The target is the fructose-specific EIIA component of the PTS system, from Bacillota: MAMFTINNMNMNLEGHTQAEILVSLAELATSLNLVVDRDSLVKDYQEREQESTTGFGNGIAIPHAKSNNVKTAAILFGRSTTDIEWQSLDGKPVNTFISLLVPANEGDVHLKLLAQLSRKLVHQDFVEILKRGDTREVLEIINQAIS

The starting binder is an antibody Fv, numbered sequentially along each chain: VH: DVQLQESGPSLVKPSQTLSLTCSVTGDSISSGLWSWIRKFPGNRLEYMGYVSYNGRTYYNPSLKSRISITRDTSKNQYYLDLNSVTTEDTATYYCANIMKGYWGQGTLVTVSA VL: DIVLTQSPATLSVTPGNSVSLSCRASQSLELMGHWYQQKSHESPRLLIKFAIVLESGIPSRFSGSGSGTDFTLSINSVETEDFGMYFCQQLRSRPLTFGGGTKLEIK

Backbone model:
Amino acid sequence: MAMFTINNMNMNLEGHTQAEILVSLAELATSLNLVVDRDSLVKDYQEREQESTTGFGNGIAIPHAKSNNVKTAAILFGRSTTDIEWQSLDGKPVNTFISLLVPANEGDVHLKLLAQLSRKLVHQDFVEILKRGDTREVLEIINQAIS
Amino acid sequence: DVQLQESGPSLVKPSQTLSLTCSVTGDSISSGLWSWIRKFPGNRLEYMGYVSYNGRTYYNPSLKSRISITRDTSKNQYYLDLNSVTTEDTATYYCANIMKGYWGQGTLVTVSA
Amino acid sequence: DIVLTQSPATLSVTPGNSVSLSCRASQSLELMGHWYQQKSHESPRLLIKFAIVLESGIPSRFSGSGSGTDFTLSINSVETEDFGMYFCQQLRSRPLTFGGGTKLEIK
Repeated sequence: MAMFTINNMNMNLEGHTQAEILVSLAELATSLNLVVDRDSLVKDYQEREQESTTGFGNGIAIPHAKSNNVKTAAILFGRSTTDIEWQSLDGKPVNTFISLLVPANEGDVHLKLLAQLSRKLVHQDFVEILKRGDTREVLEIINQAIS
Repeated sequence: DVQLQESGPSLVKPSQTLSLTCSVTGDSISSGLWSWIRKFPGNRLEYMGYVSYNGRTYYNPSLKSRISITRDTSKNQYYLDLNSVTTEDTATYYCANIMKGYWGQGTLVTVSA
Repeated sequence: DIVLTQSPATLSVTPGNSVSLSCRASQSLELMGHWYQQKSHESPRLLIKFAIVLESGIPSRFSGSGSGTDFTLSINSVETEDFGMYFCQQLRSRPLTFGGGTKLEIK
């Protein structure tokens, strides 16, 4: 199953705030027919952020949703043009986004993806490719991380 | 090498304000989250709060009316003020940056008459 | 607040044997948990980040596993330097909270 393809990427996400970036990610998901509707996914993202930050650190956020609004498990990738406040636990803003979307009944897939990504995100060489690599490089390393 | 060092009084009387300083060397407090954590007798740890790189604070609701965390970036120091202390505030106080794994040595503060 | 319950409270072990320390959360942490070691007269030392990631400089005999509500710190072939207190911490929800600790002591 192809959870992450070149179509799941937006290297120039619109937005200057967390709320705006979450809308842009939801628009990408909607354009790929991954979710019921954009506004429902924005609400899911916001509810998850209210529990605690998805700001992993080192400029990376992993906004994610496990909900009935998600039709198919998928990963989105994006970069913003500016640094965005995400209240990350390392106290740094973010500009690179890996979003996990999982149907409500696939909780095991959700935890597996989080574990696979978290294991890689502590490595600076992986993070540098996410921040500065081209589309092909990012596609390759994310698919390697979740394989 | 990054080092965090707590300083302040080791004895405080009830109803007074406990004031501690964390001096940070080897890293800048203008980056990251800088926390205060205390360890009570009996090994119970309590997260007290933080000050962030942009001056934003977070305080544990259990301490909200009594706690203040501030910083001075020119001195690379951040501070804890805990008002209206009681003997139940006797603990070892640590400054810390949890995400980077930095902890101070800890300072025991005893609250007694 | 998320409550973390560590068990056992005390674990006696002969050096060379392997042990597992448990941390259970009152609600799912996903992977948002850390493990610390604290020896007598020392500050806490970060061992494991995000439930499973070994911190740089920590011996490979330490490992973390689990997700959701059940987390384990494993020490393969305990060494005499490993005796002390072990704490779990959750970073999933504010306020951040700690477990009550497990004392690892020589049998």

The site on the target is part helix, part loop. The helices contribute R48 and E51, along with H110, L111, L114, A115, S118, R119 and V122, and a strand supplies H64. The loops bring in S52, F56, G57, N58, E85 and the stretch from Q87 to P93. Binder residues always carry a VH or VL label here, and unlabelled ones belong to the target. All structures and binding outcomes come from prediction, and none has been measured.

The first design is VH S31L + VH M99L + VL V53R, in CDR-H1, CDR-H3 and CDR-L2. The starting Fv is our template until something outscores it, and since it has no reliable pose, we cannot say what the old residues touch. Predicted affinity falls. The new complex is uncertain too, so the contacts offer no explanation. A small hydroxyl side chain becomes greasy, a flexible methionine becomes branched and a valine gives way to a long cation, and any of these could be responsible.

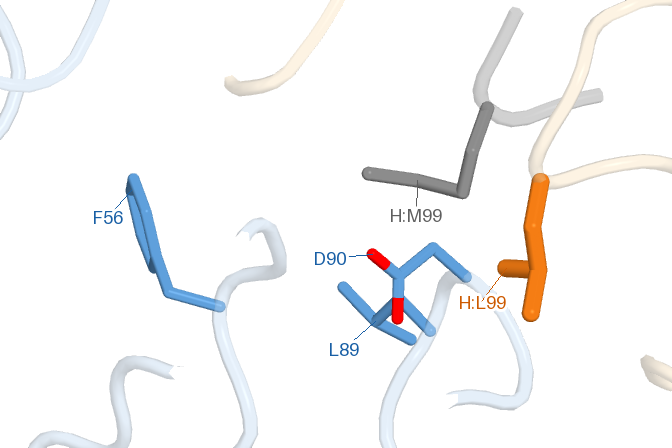
VH M99L near target F56, L89 and D90, with the old side chain in gray, the new one in orange and the target's residues in blue. The close-ups each come from a single predicted structure, whose polar contacts are dashed; the text goes by what most predictions agree on, which may be fewer bonds.

Next comes VH Y53T + VL E30L + VL R94H, which changes an aromatic residue in CDR-H2, an acid in CDR-L1 and a base in CDR-L3, all without known partners. This design scores below the template. It finds no trustworthy placement, and the cost of losing the ring cannot be separated from that of losing either charge.

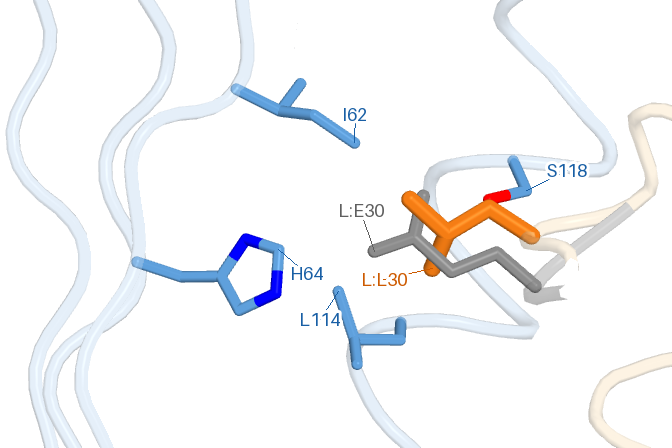
VL E30L with target I62, H64, L114 and S118, the old binder superimposed on the new pose.

VH Y53H + VL L31G + VL V53D puts a smaller, more polar ring in CDR-H2 and replaces aliphatic side chains in CDR-L1 and CDR-L2, whose original contacts are likewise undefined. Computed binding goes down, and the docking stays unresolved. Glycine loosens a backbone and aspartate is costly to bury, so extra flexibility or lost hydrophobic surface may matter, though that is only a chemical guess.

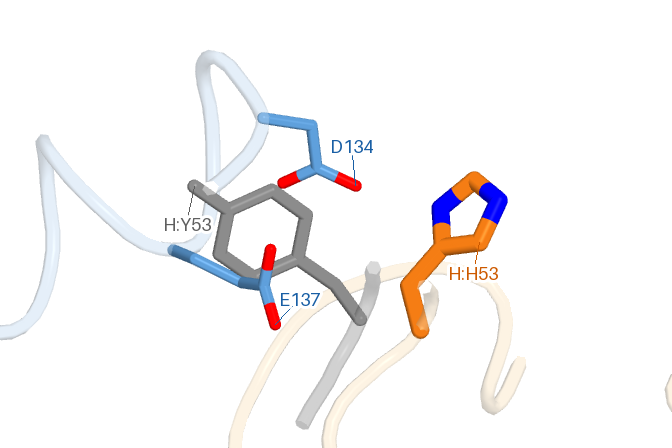
VH Y53H with target D134 and E137, the old binder overlaid on the new pose.

With VL L31F + VL L91I, two leucines of unknown role become an aromatic residue in CDR-L1 and a beta-branched isomer in CDR-L3. Predicted affinity is essentially unchanged, and the template stays. Both swaps preserve hydrophobic character, which may be why they matter little together, but there is no dependable interface to check this against.

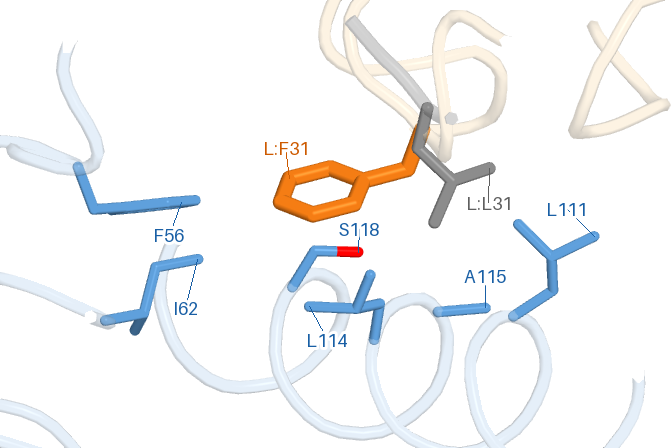
VL L31F among target F56, I62, L111, L114, A115 and S118.

VH L33V + VL R92D shortens a leucine in CDR-H1 and reverses a charge in CDR-L3. Neither old side chain can be assigned a partner. The pair is expected to hurt. Exchanging a long cation for a short anion is the more drastic change, but with two swaps and a doubtful pose, the blame cannot be placed.

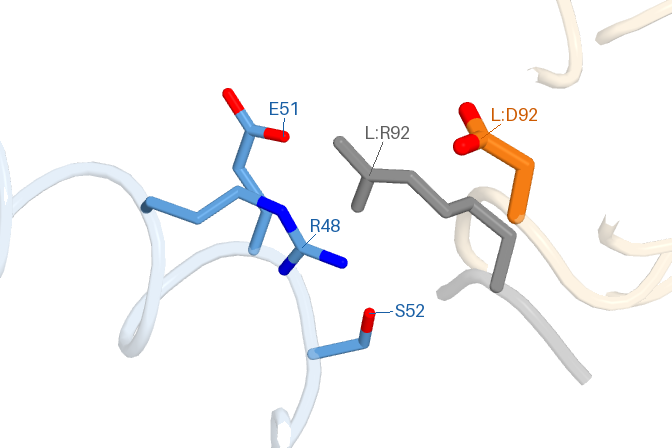
VL R92D beside target R48, E51 and S52.

The single swap VL F50M trades a rigid CDR-L2 ring, its contacts undetermined, for a flexible thioether. The design scores about level with the template and is not kept. Because neither version docks convincingly, this says little about what the position would prefer in a well-formed interface.

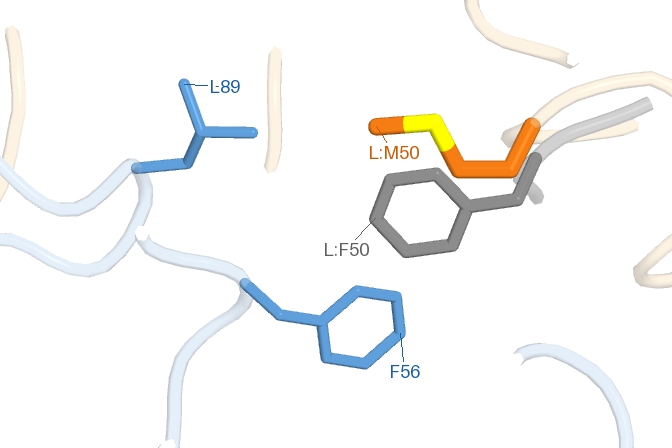
VL F50M with target F56 and L89.

VL L91I now appears alone, moving a branch point in a CDR-L3 side chain with no established neighbours on the target. Computed binding hardly moves, and the pose remains uncertain. That agrees with the earlier design containing this swap, and suggests that the two isomers are roughly interchangeable in this background.

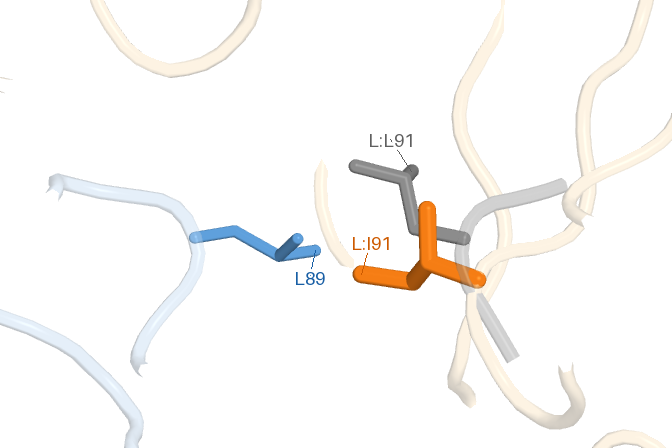
VL L91I next to target L89.

In VH Y53V + VL L91F, CDR-H2 gives up a ring and CDR-L3 acquires one, again at positions whose contacts we cannot read. The combination is expected neither to help nor to hurt, so the template is retained. No clear binding mode emerges. The swaps could each be neutral, or their effects could cancel.

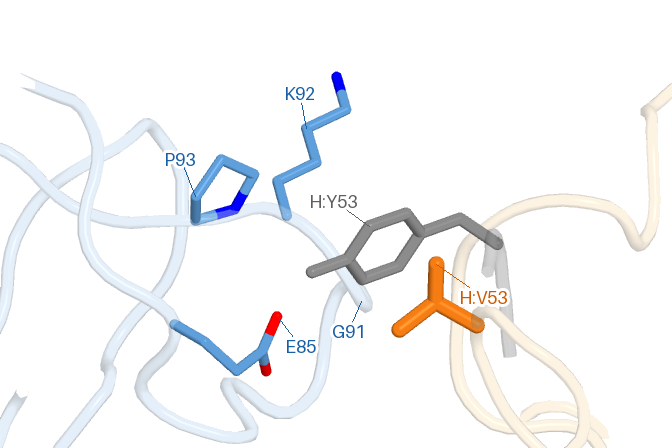
VH Y53V with target E85, G91, K92 and P93.

VL R92E by itself turns the CDR-L3 arginine, still without an identifiable partner, into glutamate. Predicted affinity falls. There are no reliable contacts to interpret, but here the loss belongs to one swap. An acid appears to suit this position less than arginine does, which is also consistent with the design that carried aspartate.

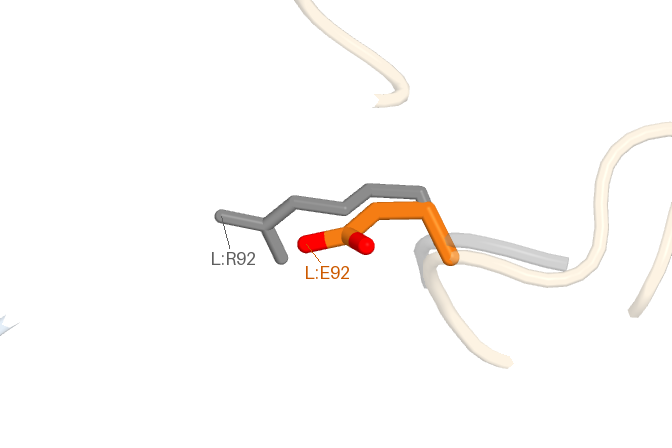
VL R92E, with the old binder superimposed on the new pose and no target residue near enough to draw.

VH Y53N + VL R92E combines that charge reversal with a small amide in place of the CDR-H2 tyrosine, starting from the same ill-defined complex. It scores below the template and has no settled pose of its own. Glutamate alone is enough to produce a loss, so we learn only that the asparagine does not rescue it.

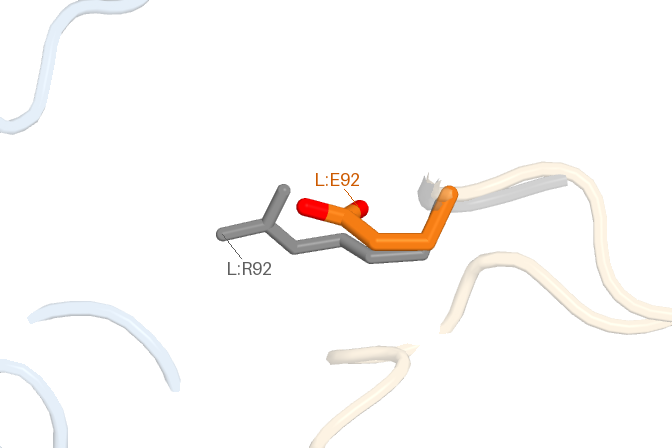
VL R92E in the paired design, with the old binder overlaid on the new pose and no target residue within drawing range.

VL S93P changes the next residue along CDR-L3, a serine whose surroundings in the complex are unknown. The swap is expected to hurt. Proline removes both a hydroxyl and a backbone NH and restricts the shapes a loop can take. That could be the cause, although the model is too uncertain to show it.

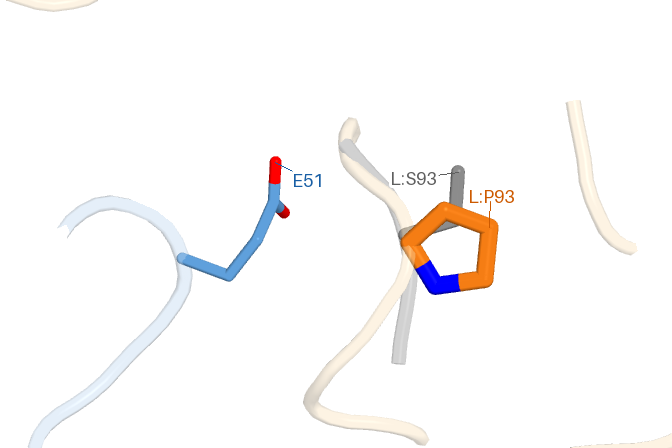
VL S93P near target E51, the old binder superimposed on the new pose.

VL R92F replaces the CDR-L3 arginine, for which we have no contacts, with a neutral aromatic ring. Computed binding goes up sharply, and this design becomes the template. There is now an interpretable pose, in which VL F92 lies against R48, E51 and S52 and makes a backbone hydrogen bond to S52.

This patch carries both signs of charge, but arginine and glutamate also have methylene stems on which a ring can rest. Phenylalanine plausibly uses that surface without repelling either residue, whereas a base or an acid would meet a like charge. Simply removing the positive charge seems insufficient, given how the acids fare. The backbone hydrogen bond needs no aromatic group, though the ring may help position the loop for it.

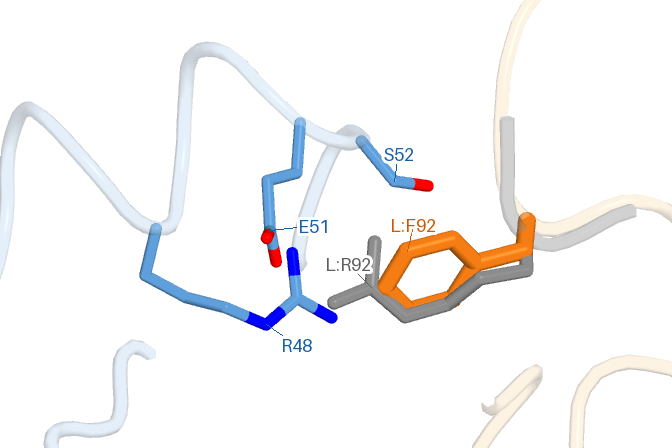
VL R92F with target R48, E51 and S52.

On that template, VL L31V + VL I52S trims two side chains facing the target's helical surface. VL L31 in CDR-L1 rests on L114 and A115, while VL I52 in CDR-L2 contacts A115 and R119. Predicted affinity rises, and both swaps are carried forward. VL V31 keeps the leucine's partners, and VL S52 only grazes R119. Smaller residues may let the loops settle more comfortably against the helix, or serine may better suit a solvent-exposed edge. No new contact accounts for the gain, and neither swap is tested alone.

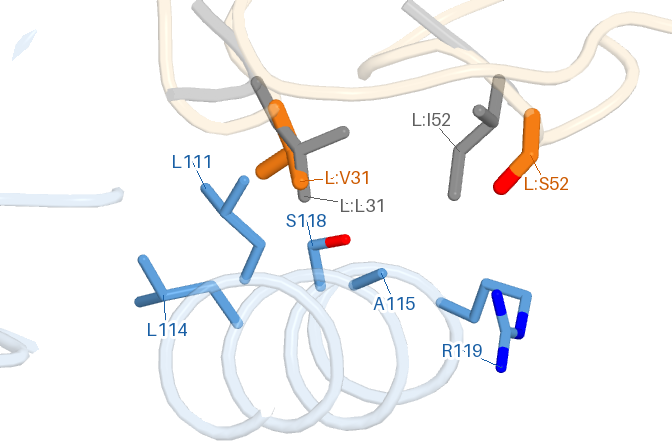
VL L31V + VL I52S with target L111, L114, A115, S118 and R119.

VH M99Y + VL P95N alters a CDR-H3 methionine that sits against L89 and D90, and a CDR-L3 proline that makes no consistent contact. The design scores above the template and takes its place. VH Y99 lies against the same two residues, and VL N95 still has no steady partner. Tyrosine may offer the target loop a broader, more rigid surface, while removing proline could relax CDR-L3 and help indirectly. The contacts do not distinguish these possibilities.

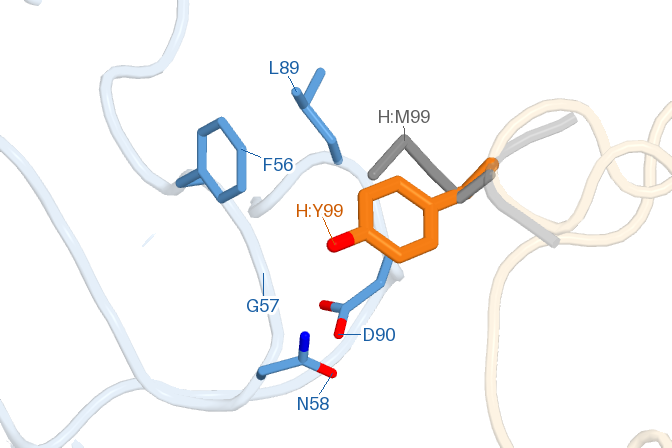
VH M99Y with target F56, G57, N58, L89 and D90.

VH L33R + VH N54R + VL M32L introduces two arginines and a conservative hydrophobic swap. Beforehand, VH L33 in CDR-H1 leans on G91, VH N54 in CDR-H2 just brushes E85, and VL M32 in CDR-L1 contacts L89. Computed binding goes up, and all three are kept. VH R33 hydrogen-bonds to the backbone of Q87 and lies against L89, VL L32 maintains the L89 contact, and VH R54 has no persistent partner.

Unchanged residues gain contacts as well: VH G32 forms a main-chain hydrogen bond with the backbone of G91, and VH Y53 and VH R56 come against E85. Arginine can suit an exposed loop because its stem covers nonpolar surface while its tip donates to a carbonyl. The heavy chain thus seems to sit more closely on this loop, though the credit belongs to the three swaps together.

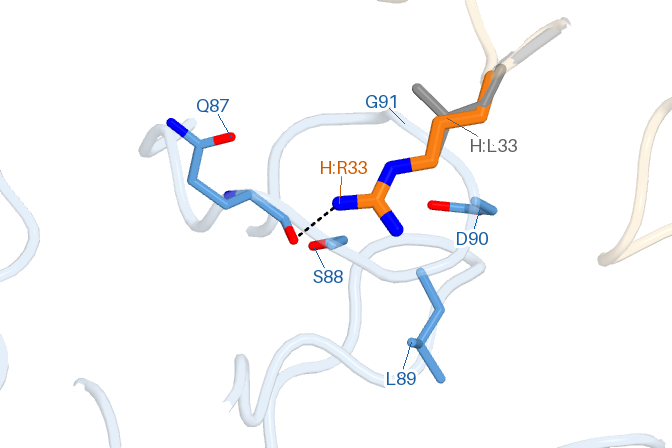
VH L33R with target Q87, S88, L89, D90 and G91.

This last design is the best overall, with predicted binding far above the start and a confidently modelled interface. It carries VH L33R + VH N54R + VH M99Y + VL L31V + VL M32L + VL I52S + VL R92F + VL P95N.

Its sequence is: VH: DVQLQESGPSLVKPSQTLSLTCSVTGDSISSGRWSWIRKFPGNRLEYMGYVSYRGRTYYNPSLKSRISITRDTSKNQYYLDLNSVTTEDTATYYCANIYKGYWGQGTLVTVSA VL: DIVLTQSPATLSVTPGNSVSLSCRASQSLEVLGHWYQQKSHESPRLLIKFASVLESGIPSRFSGSGSGTDFTLSINSVETEDFGMYFCQQLFSRNLTFGGGTKLEIK

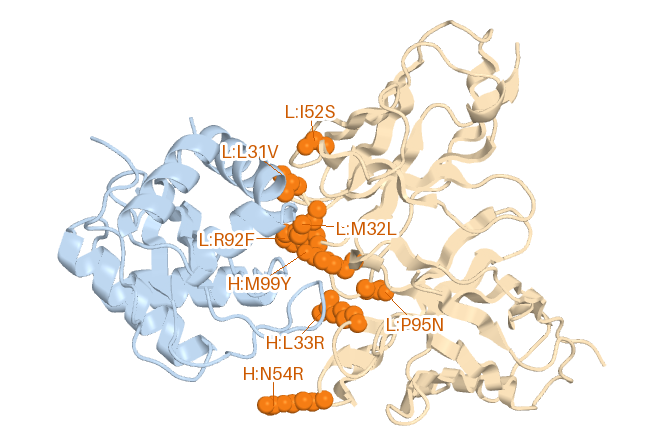
The whole final complex, with the target in pale blue, the binder in pale orange and the side chains that differ from the start as orange spheres.

What the predictions favor most clearly is phenylalanine at VL 92, against R48, E51 and S52, the only gain traced to a single swap. Along the helical surface, they favor modest hydrophobic side chains, with VL V31 on L114 and A115 and VL V53 on R119 and V122, beside a small serine at VL 52. VL F50 meets F56 and V122, and the framework residue VL K49 also reaches V122. The acid VL E30 forms a salt bridge with R48 and a hydrogen bond to H64 while lying against L111 and L114. These unchanged residues are supported by the final model, without separate evidence that each is optimal.

On the loop side, the favored design surrounds L89 with aliphatic VL L32, the long VH R33 and aromatic VH Y99. It also engages exposed backbone, through VH R33 to Q87, VH G32 to G91 and, in the final model, VH Y99 to F56. The ring of VH Y53 covers E85, G91 and P93, and VH R56 forms a salt bridge with E85.

The predictions argue against an acid at VL 92 and, at least in the starting background, proline at VL 93. Charging VL 53 or removing the acid at VL 30 is suspect, but those swaps appear only in combinations with uncertain poses. VH K100 remains close to the like charge of K92, a possible liability that no design tests.